Fitting a nanobody to a charged, helical face of an isomerase

Acidic side chains are comfortable in water, and a binder that covers them has to replace the hydrogen bonds it takes away. This site, on the 5-carboxymethyl-2-hydroxymuconate isomerase of an unclassified Marinomonas, poses that problem along a helix and its neighbouring loops, where glutamates, an aspartate and a lysine mingle with greasy residues.

The target: MPHCIIEYASALKGQIEIETLMDKVTEGCLKSALFELKDIKTRAISYDYYQSAGQTDNADFIHIEVKLLAGRNMLQRKLLSKSILDSVLVLPLAKVSVTVEINDLDTECYAKQILN

The starting binder, a 117-residue nanobody: QVQLVESGGGLVQAGGSLRLSCAASGITFSKVSMAWYRQDPGKQRALVARISIFGVIRYDDSVKGRFTISRDNAKNTVHLQMNSLKPEDTAVYYCNALDSNTYEDYWGQGTQVTVSS

Predicted starting complex, target first:
Amino acid sequence: MPHCIIEYASALKGQIEIETLMDKVTEGCLKSALFELKDIKTRAISYDYYQSAGQTDNADFIHIEVKLLAGRNMLQRKLLSKSILDSVLVLPLAKVSVTVEINDLDTECYAKQILN
Amino acid sequence: QVQLVESGGGLVQAGGSLRLSCAASGITFSKVSMAWYRQDPGKQRALVARISIFGVIRYDDSVKGRFTISRDNAKNTVHLQMNSLKPEDTAVYYCNALDSNTYEDYWGQGTQVTVSS
């Protein structure tokens, strides 16, 4: 576990390949040394409508939420967000806000089953 | 020097199958996304299928369910299994590698796929 959820401005589809963005988020998770590759779940959704602070033009964004089981300390969570951000910033992005959010889940309320 | 060498193209009847292969050299294969593009006369190259370094796959809607992209990192190869071929699939197919760190593209020379009705 973690779940990495990427929300992005649909205008970015012509600027970068979303599959490469997803790989960079996964790479950032790996570089944090908190997770095994097989446990990282990454997905993305684009938004057609978005706005920032009354801006009338290009308020393009990438927002990354990482949901993980509780138990990591503040330094570990800070390193995780930084590692993800740094990995994403390798991409040739222009005029876009990139944000990373780290959210602990209640471990006792998390349920999982793999169906084959 | 980066080289991408395609093979497996040719002439096939509609409803038939072909398997395209692309051998990569001169690159760190684990650091590149691999793709197949097609080019129709007078048009820009268009994505057919892509497979990223961590296995994220994307298909053009027109080929979903008929084509399968795969990669073999041990052999530095990417494949496109093309089933249920249609005359509309006729094009030159190009192998592409995208370096995920530099965002630079590399291209093969192309292989012709011709689907007769």
């Amino acid at each position: 576990m973690p779940h990495c959820i990427i929300e992005y401005a649909s205008a970015l589809k012509g600027q970068i390949e979303i599959e490469t963005l997803m790989d960079k988020v996964t790479e950032g998770c790996l570089k944090s040394a908190l997770f095994e590759l097989k446990d990282i779940k990454t997905r993305a959704i684009s938004y057609d409508y978005y706005q920032s602070a009354g801006q009338t033009d290009n308020a393009d964004f990438i927002h990354i939420e990482v949901k993980l089981l509780a138990g990591r300390n503040m330094l570990q969570r800070k390193l995780l967000s930084k590692s993800i951000l740094d990995s994403v910033l390798v991409l040739p992005l222009a005029k876009v806000s990139v944000t990373v959010e780290i959210n602990d889940l209640d471990t006792e309320c998390y349920a999982k089953q793999i169906l084959n | 020097q980066v080289q991408l060498v395609e093979s497996g193209g040719g002439l096939v009847q509609a409803g038939g199958s072909l398997r395209l292969s692309c051998a990569a050299s001169g690159i760190t294969f684990s650091k590149v996304s691999m793709a197949w593009y097609r080019q129709d006369p007078g048009k820009q190259r268009a994505l057919v299928a892509r497979i990223s370094i961590f296995g994220v796959i994307r298909y053009d809607d027109s080929v979903k369910g008929r084509f399968t992209i795969s990669r073999d990192n041990a052999k530095n190869t990417v494949h496109l299994q093309m089933n249920s071929l249609k005359p509309e699939d006729t094009a030159v197919y190009y192998c592409n590698a995208l370096d995920s760190n530099t965002y630079e593209d590399y291209w093969g020379q192309g292989t012709q796929v011709t689907v007769s009705s």

Numbering runs sequentially along each chain, without an antibody scheme, and CDR1 to CDR3 are the nanobody's binding loops. Nothing here has been made or tested; all structures and binding effects are computed. Each candidate is built from the best design so far and compared with it.

In the binder's CDR2, Phe54 lies across the target's Asp23, Thr26, Glu27, Leu30 and Leu37, while Arg58 forms a salt bridge with target Glu19. What happens with F54L and R58K together?

Prediction: binding is far weaker, and the starting design stays. The candidate has no reliable docked position. Leucine offers less surface than a ring and lysine fewer hydrogen-bond donors than arginine, but either change could be responsible.

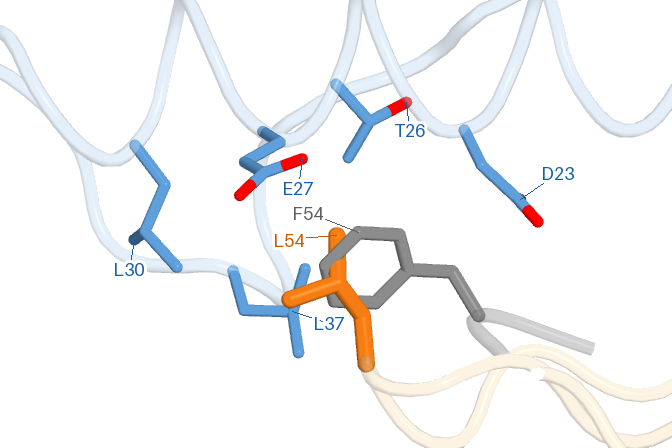
F54L beside target Asp23, Thr26, Glu27, Leu30 and Leu37, with the old side chain gray, the new one orange and the target's residues blue. Here and below, any dashes link polar atoms that lie close in one sampled model; the discussion ignores those that don't recur across predictions.

Binder Ile53 rests against target Asp23 and hydrogen-bonds to it through the backbone. How does a polar side chain fare here, with I53N?

Prediction: the change is expected to hurt badly and is dropped. No dependable complex emerges. Asparagine has the same backbone group to offer, so the trouble may lie in how its side chain affects the loop's shape.

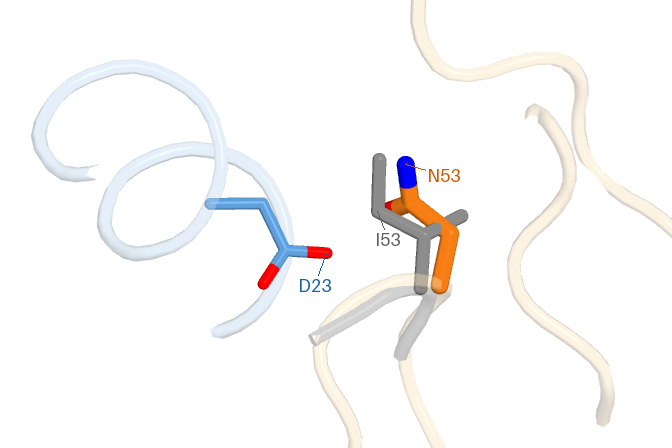
I53N, overlaid on the earlier design's pose, with target Asp23.

Over in CDR3, binder Ser100 makes a backbone hydrogen bond to target Lys24, and Glu104 has no lasting contact with the target. What do S100I and E104T do?

Prediction: binding is stronger, and both changes are carried forward. Ile100 settles against the target's Thr20 and Lys24, Thr104 stays out of contact, and binder Arg50 stops leaning on target Glu19. Covering the nonpolar parts of threonine and lysine could explain the gain, but so could removing a negative charge near an acidic target.

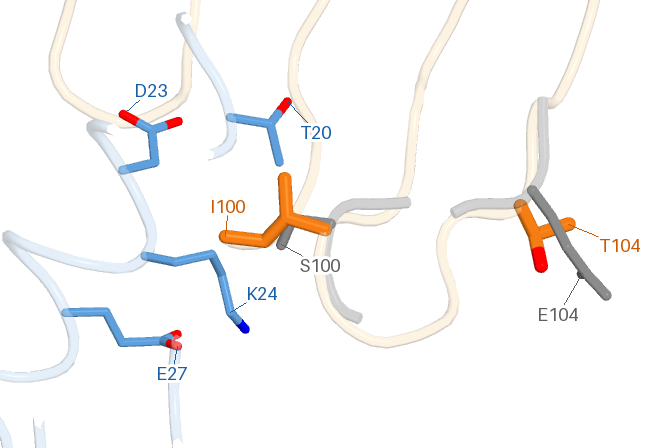
S100I and E104T, with target Thr20, Asp23, Lys24 and Glu27.

Binder Ile53 still has its side chain against target Asp23 and its backbone bonded to it. What does trimming one carbon, with I53V, do?

Prediction: the trim is expected to help, so Val53 joins the best design so far. The backbone bond survives, while the side chain's contact with Asp23 becomes marginal, showing up in some models only. Valine may keep the branched, nonpolar character that suits the loop while crowding the aspartate less.

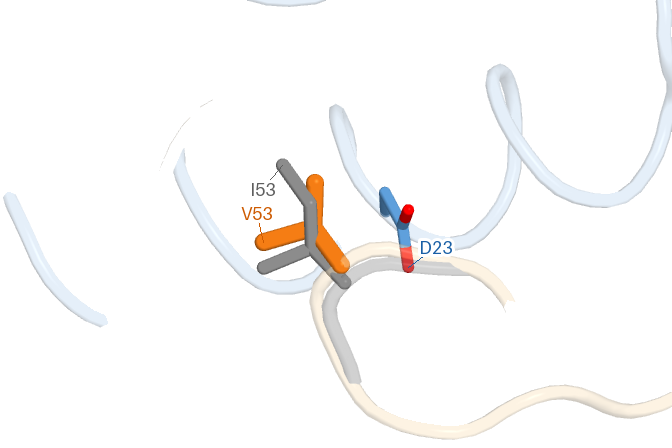
I53V next to target Asp23.

Binder Phe54 spans the target's Asp23, Thr26, Glu27, Leu30 and Leu37, and now also bonds to Asp23 through its backbone. How does F54T compare?

Prediction: binding is much weaker, and phenylalanine stays. Thr54 keeps the backbone bond, adds a side-chain bond to Asp23 and touches Thr26, but no longer reaches Glu27 or the leucines. An extra hydrogen bond apparently cannot pay for uncovering that patch.

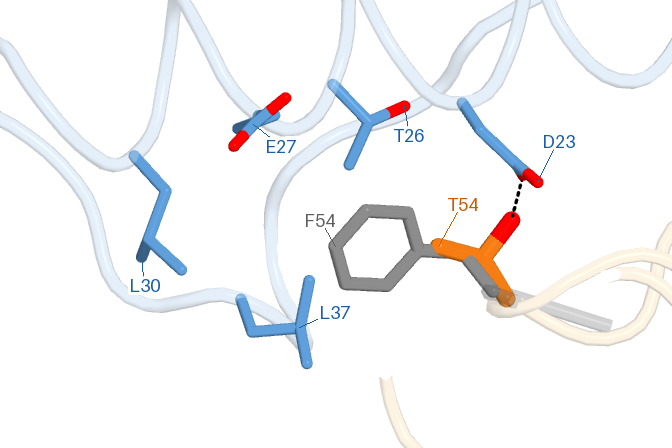
F54T with target Asp23, Thr26, Glu27, Leu30 and Leu37.

Binder Val56, also in CDR2, touches the target's Glu19 and Met22. What comes of V56A?

Prediction: stronger binding, and Ala56 is kept. Alanine touches Glu19 but gives up Met22, so the contacts alone do not explain the gain. Perhaps a smaller side chain lets the loop sit more comfortably on the helix.

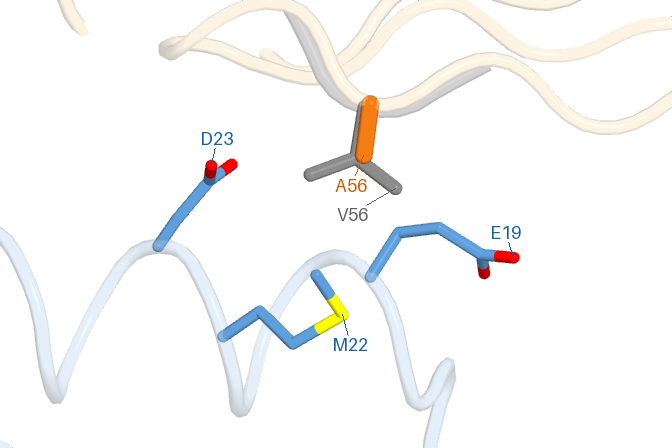
V56A with target Glu19, Met22 and Asp23.

In CDR3, binder Asn101 hydrogen-bonds to target Lys24. What if N101L puts a nonpolar group of similar size there?

Prediction: this is expected to hurt a great deal, and it is set aside. Leu101 only grazes the target's Lys24, Glu27 and Val90. Binder Tyr103 also loses its contact with target Ile16 and its bond to the backbone of Glu17, suggesting that the asparagine helps position the rest of the loop.

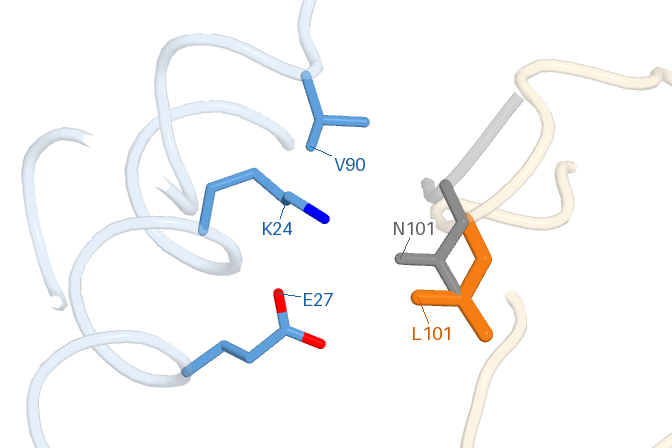
N101L with target Lys24, Glu27 and Val90.

The same binder asparagine, bonded to target Lys24, can instead become something long and charged. How does N101K do?

Prediction: binding is again far weaker, so Asn101 remains. Lys101 merely brushes the target's Lys24 and Val90, and binder Tyr103 again loses its bond to Glu17. Like leucine, a charged lysine cannot accept a hydrogen bond from Lys24, which is probably the shared problem.

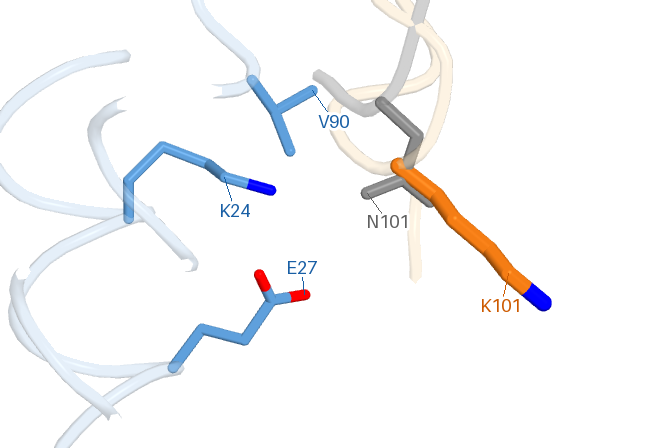
N101K with target Lys24, Glu27 and Val90.

Binder Arg58 now forms salt bridges with the target's Glu17 and Glu19 and lies along the latter. What is the effect of a neutral amide, R58N?

Prediction: binding weakens, and the arginine is retained. Asn58 still touches and hydrogen-bonds to Glu19, but the salt bridges are gone, as is a backbone bond from binder Ile100 to target Lys24. A short, uncharged donor seems only a partial substitute beside these acids.

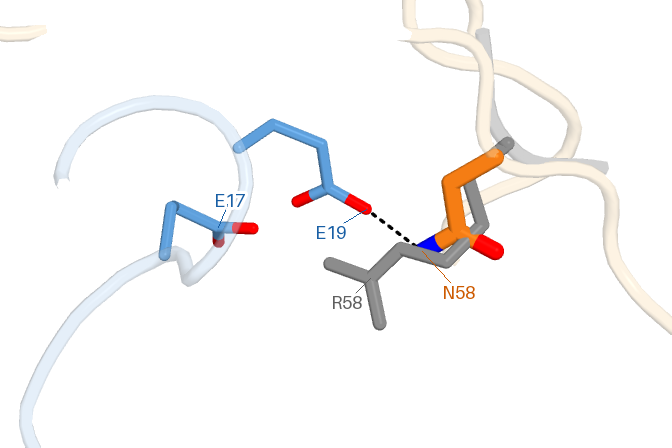
R58N with target Glu17 and Glu19.

Binder Val53 sits against target Asp23 and holds it through the backbone. In this updated design, how does V53N fare?

Prediction: a large loss in binding, leaving valine in place. This time the complex is modelled with the backbone bond intact, and only the side chain's contact disappears. That seems too little to explain the loss, but both asparagine results fit a loop that prefers a branched, nonpolar residue.

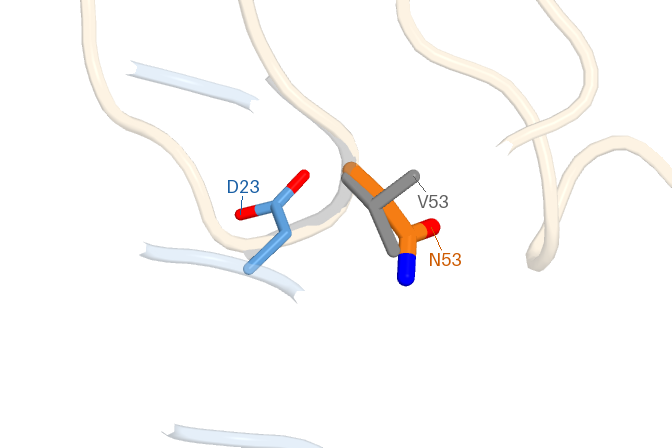
V53N next to target Asp23.

Binder Lys31, in CDR1, forms a salt bridge with target Glu27. Binder Ile100 rests on the target's Thr20 and Lys24, with its backbone bonded to the lysine. What follows from K31L plus I100E?

Prediction: the pair is expected to hurt, and neither is kept. Leu31 makes no consistent contact. Glu100 keeps the backbone bond and hydrogen-bonds to Thr20, but presses its negative charge close to target Asp23, which binder Val53 stops leaning on. The lost salt bridge and the likely repulsion could each contribute.

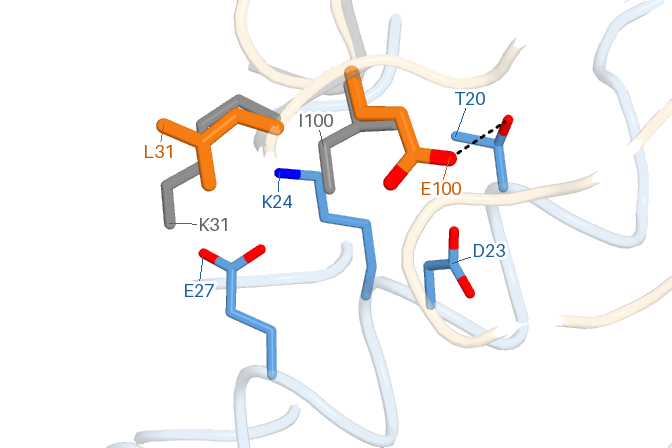
I100E and K31L, with target Thr20, Asp23, Lys24 and Glu27.

Binder Phe54 covers the target patch from Asp23 to Leu37, and Leu98 in CDR3 leans on target Glu17. What about F54Y with L98I?

Prediction: binding is weaker, so the best design so far is unchanged. Tyr54 reproduces the phenylalanine's contacts, while Ile98 hardly reaches Glu17 and binder Asn101 loses its bond to target Lys24. That hints at a disturbed CDR3, though this candidate cannot separate the two changes.

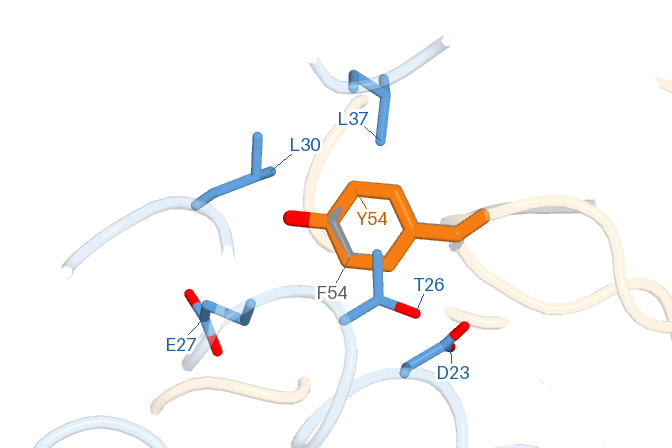
F54Y with target Asp23, Thr26, Glu27, Leu30 and Leu37.

Binder Ile100 has both side-chain contact with the target's Thr20 and Lys24 and a backbone bond to Lys24. What does shortening it, I100V, do?

Prediction: the shorter residue is expected to hurt and is not adopted. Val100 touches the same residues but lacks the backbone bond. Isoleucine's extra carbon may fill the space better and hold the loop where that bond can form.

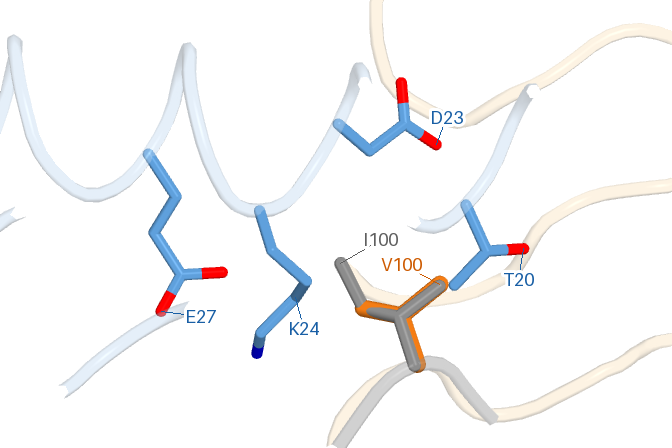
I100V with target Thr20, Asp23, Lys24 and Glu27.

Binder Phe54 has its ring on the target's Asp23, Thr26, Glu27, Leu30 and Leu37. What does F54Y do alone?

Prediction: binding is about the same, and Phe54 stays. Tyrosine makes the same contacts, including the backbone bond to Asp23, so the ring seems to do the work with little input from the hydroxyl. This also points to L98I as the likelier cause of the earlier pair's loss.

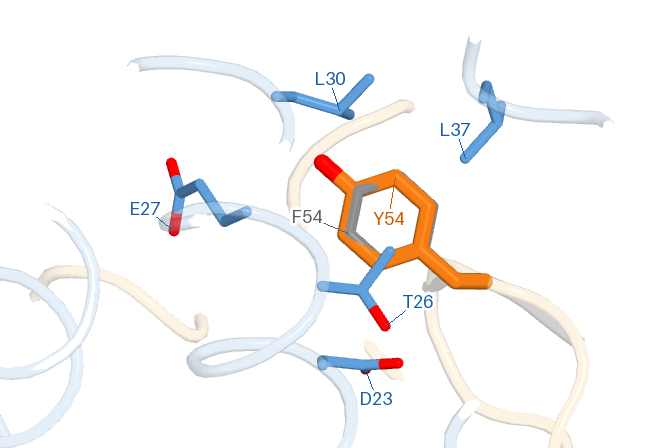
F54Y on its own, with target Asp23, Thr26, Glu27, Leu30 and Leu37.

Binder Ser52, in CDR2, touches target Glu19 and hydrogen-bonds to Asp23, while Ile100 sits on the target's Thr20 and Lys24. How do S52I and I100V fare together?

Prediction: binding is far weaker, and both are discarded. The candidate finds no trustworthy placement on the target. I100V alone costs less, so S52I probably adds to the damage by putting bulk where a small hydroxyl meets the aspartate.

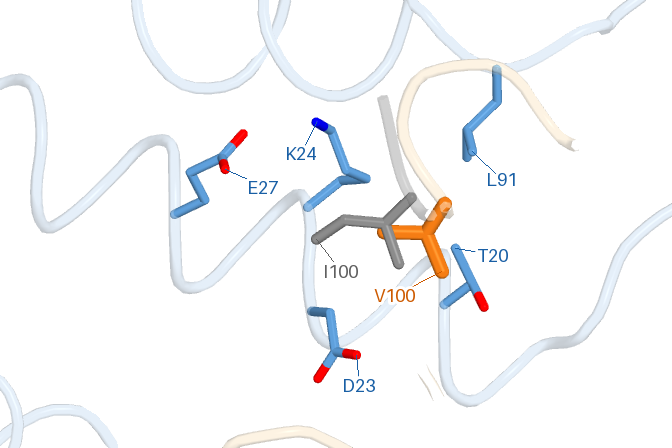
I100V, overlaid on the earlier design's pose, with target Thr20, Asp23, Lys24, Glu27 and Leu91.

Leucine has the same atoms as binder Ile100, the residue lying on the target's Thr20 and Lys24, but branches farther out. What does I100L bring?

Prediction: the swap is expected to hurt severely, so isoleucine holds its place. Leu100 keeps the backbone bond and the contact with Lys24 but moves from Thr20 to Asp23. Binder Val53, Asn101 and Tyr103 lose contacts with the target's Asp23, Lys24 and Ile16, respectively. The different branching seems to unsettle both loops.

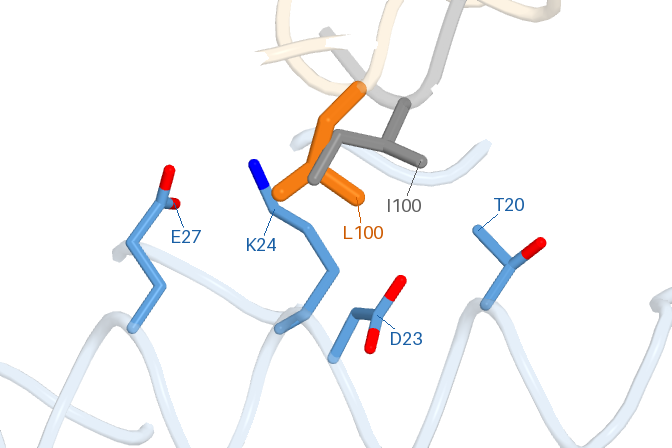
I100L with target Thr20, Asp23, Lys24 and Glu27.

Binder Arg58 pairs its charge with the target's Glu17 and Glu19. How does an aromatic ring compare, in R58Y?

Prediction: much weaker binding, and Arg58 stays. Tyr58 lies against the target's Glu19 and Met22 without salt bridges. Binder Arg50 and Ser52 stop leaning on Glu17 and Glu19, respectively, and Phe54 loses its backbone bond to Asp23. Tyrosine lacks the charge, as asparagine does, and its bulk may also displace CDR2.

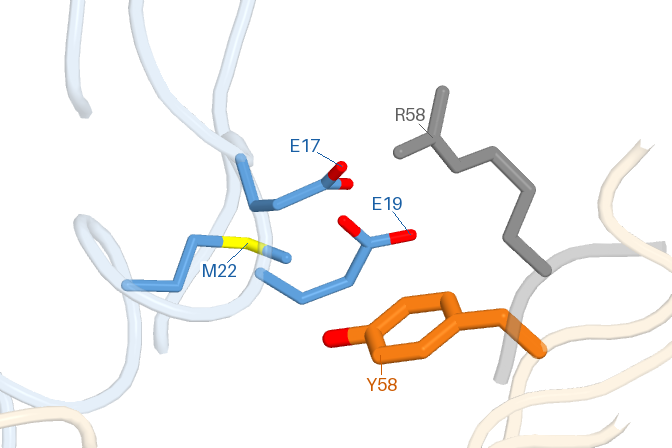
R58Y with target Glu17, Glu19 and Met22.

Binder Phe54 covers the patch that includes target Leu30 and Leu37. Binder Tyr103 nestles among the target's Ile16, Thr20, Leu91 and Pro92 and bonds to the backbone of Glu17. On an acidic target, what do F54R and Y103R do?

Prediction: they are expected to hurt heavily, and both rings are retained. No convincing bound arrangement appears. Each change puts a charge on a partly greasy patch, a plausible cost, although their shares cannot be told apart.

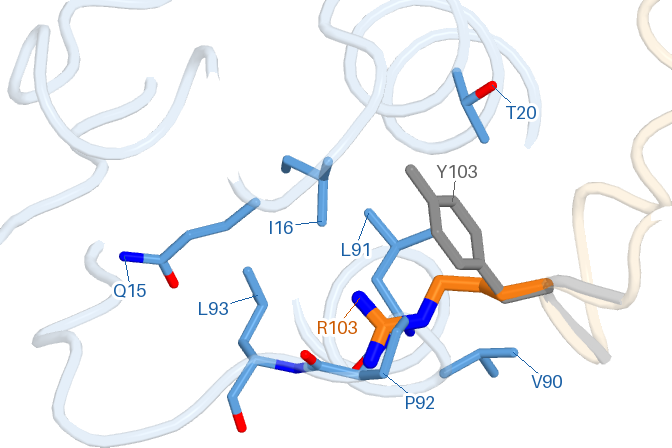
Y103R, overlaid on the earlier design's pose, with target Gln15, Ile16, Thr20, Val90, Leu91, Pro92 and Leu93.

Binder Ser52 touches target Glu19 and offers its hydroxyl to Asp23. What happens when S52T adds a methyl group?

Prediction: binding drops sharply, and serine is kept. Thr52 preserves the hydrogen bond and rests against both acids, but binder Val53 comes off Asp23, Ala56 comes off Glu19, and Arg58 loses its salt bridge to Glu17. There seems to be no room for branching here, which also fits the S52I candidate.

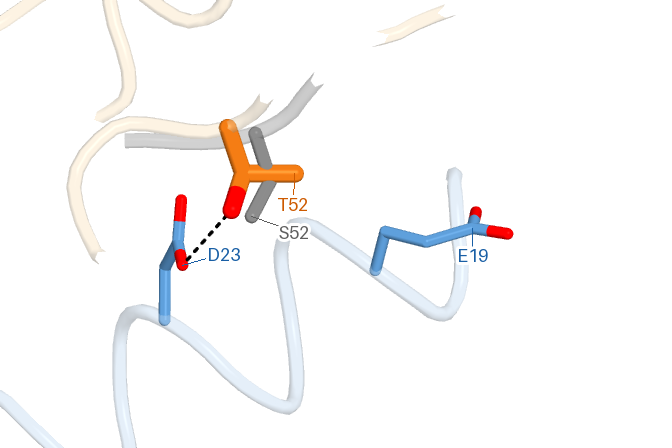
S52T with target Glu19 and Asp23.

The best design overall carries I53V, V56A, S100I and E104T. Its predicted binding is far stronger than the starting nanobody's, and its interface is modelled with confidence.

The final sequence: QVQLVESGGGLVQAGGSLRLSCAASGITFSKVSMAWYRQDPGKQRALVARISVFGAIRYDDSVKGRFTISRDNAKNTVHLQMNSLKPEDTAVYYCNALDINTYTDYWGQGTQVTVSS

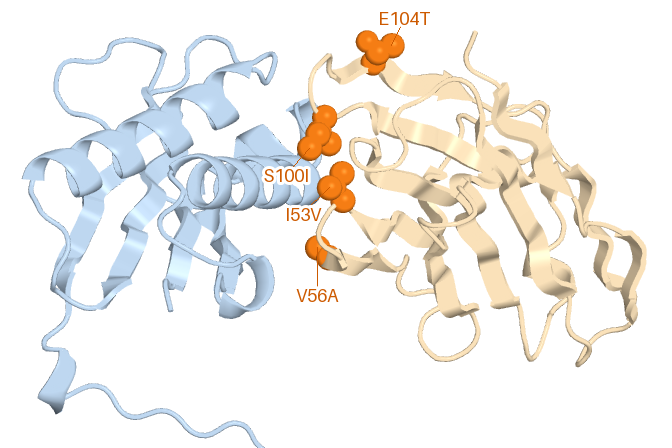
The final complex, with the target pale blue, the binder pale orange and the side chains that differ from the start as orange spheres.

So what does this target want? In CDR2, the predictions favor an aromatic ring at binder position 54, either phenylalanine or tyrosine, over the patch containing target Leu30 and Leu37. They favor arginine at 58 facing the target's Glu17 and Glu19, and compact residues nearby: serine at 52 to bond with target Asp23, valine at 53 and alanine at 56.

In CDR3, they favor isoleucine at 100 against the target's Thr20 and Lys24, asparagine at 101 to accept a hydrogen bond from that lysine, and probably leucine at 98. Binder Tyr103, on the patch around target Leu91 and Pro92, and the salt bridges from binder Lys31 and Arg50 complete the modelled interface, though none is changed in isolation.

The changes to avoid, on these predictions, are extra bulk at 52, asparagine at 53, losing the ring at 54 or the charge at 58, leucine or lysine at 101, and probably an acid near target Asp23. At 100, even isoleucine's closest relatives are expected to hurt, so shape appears to count as much as greasiness.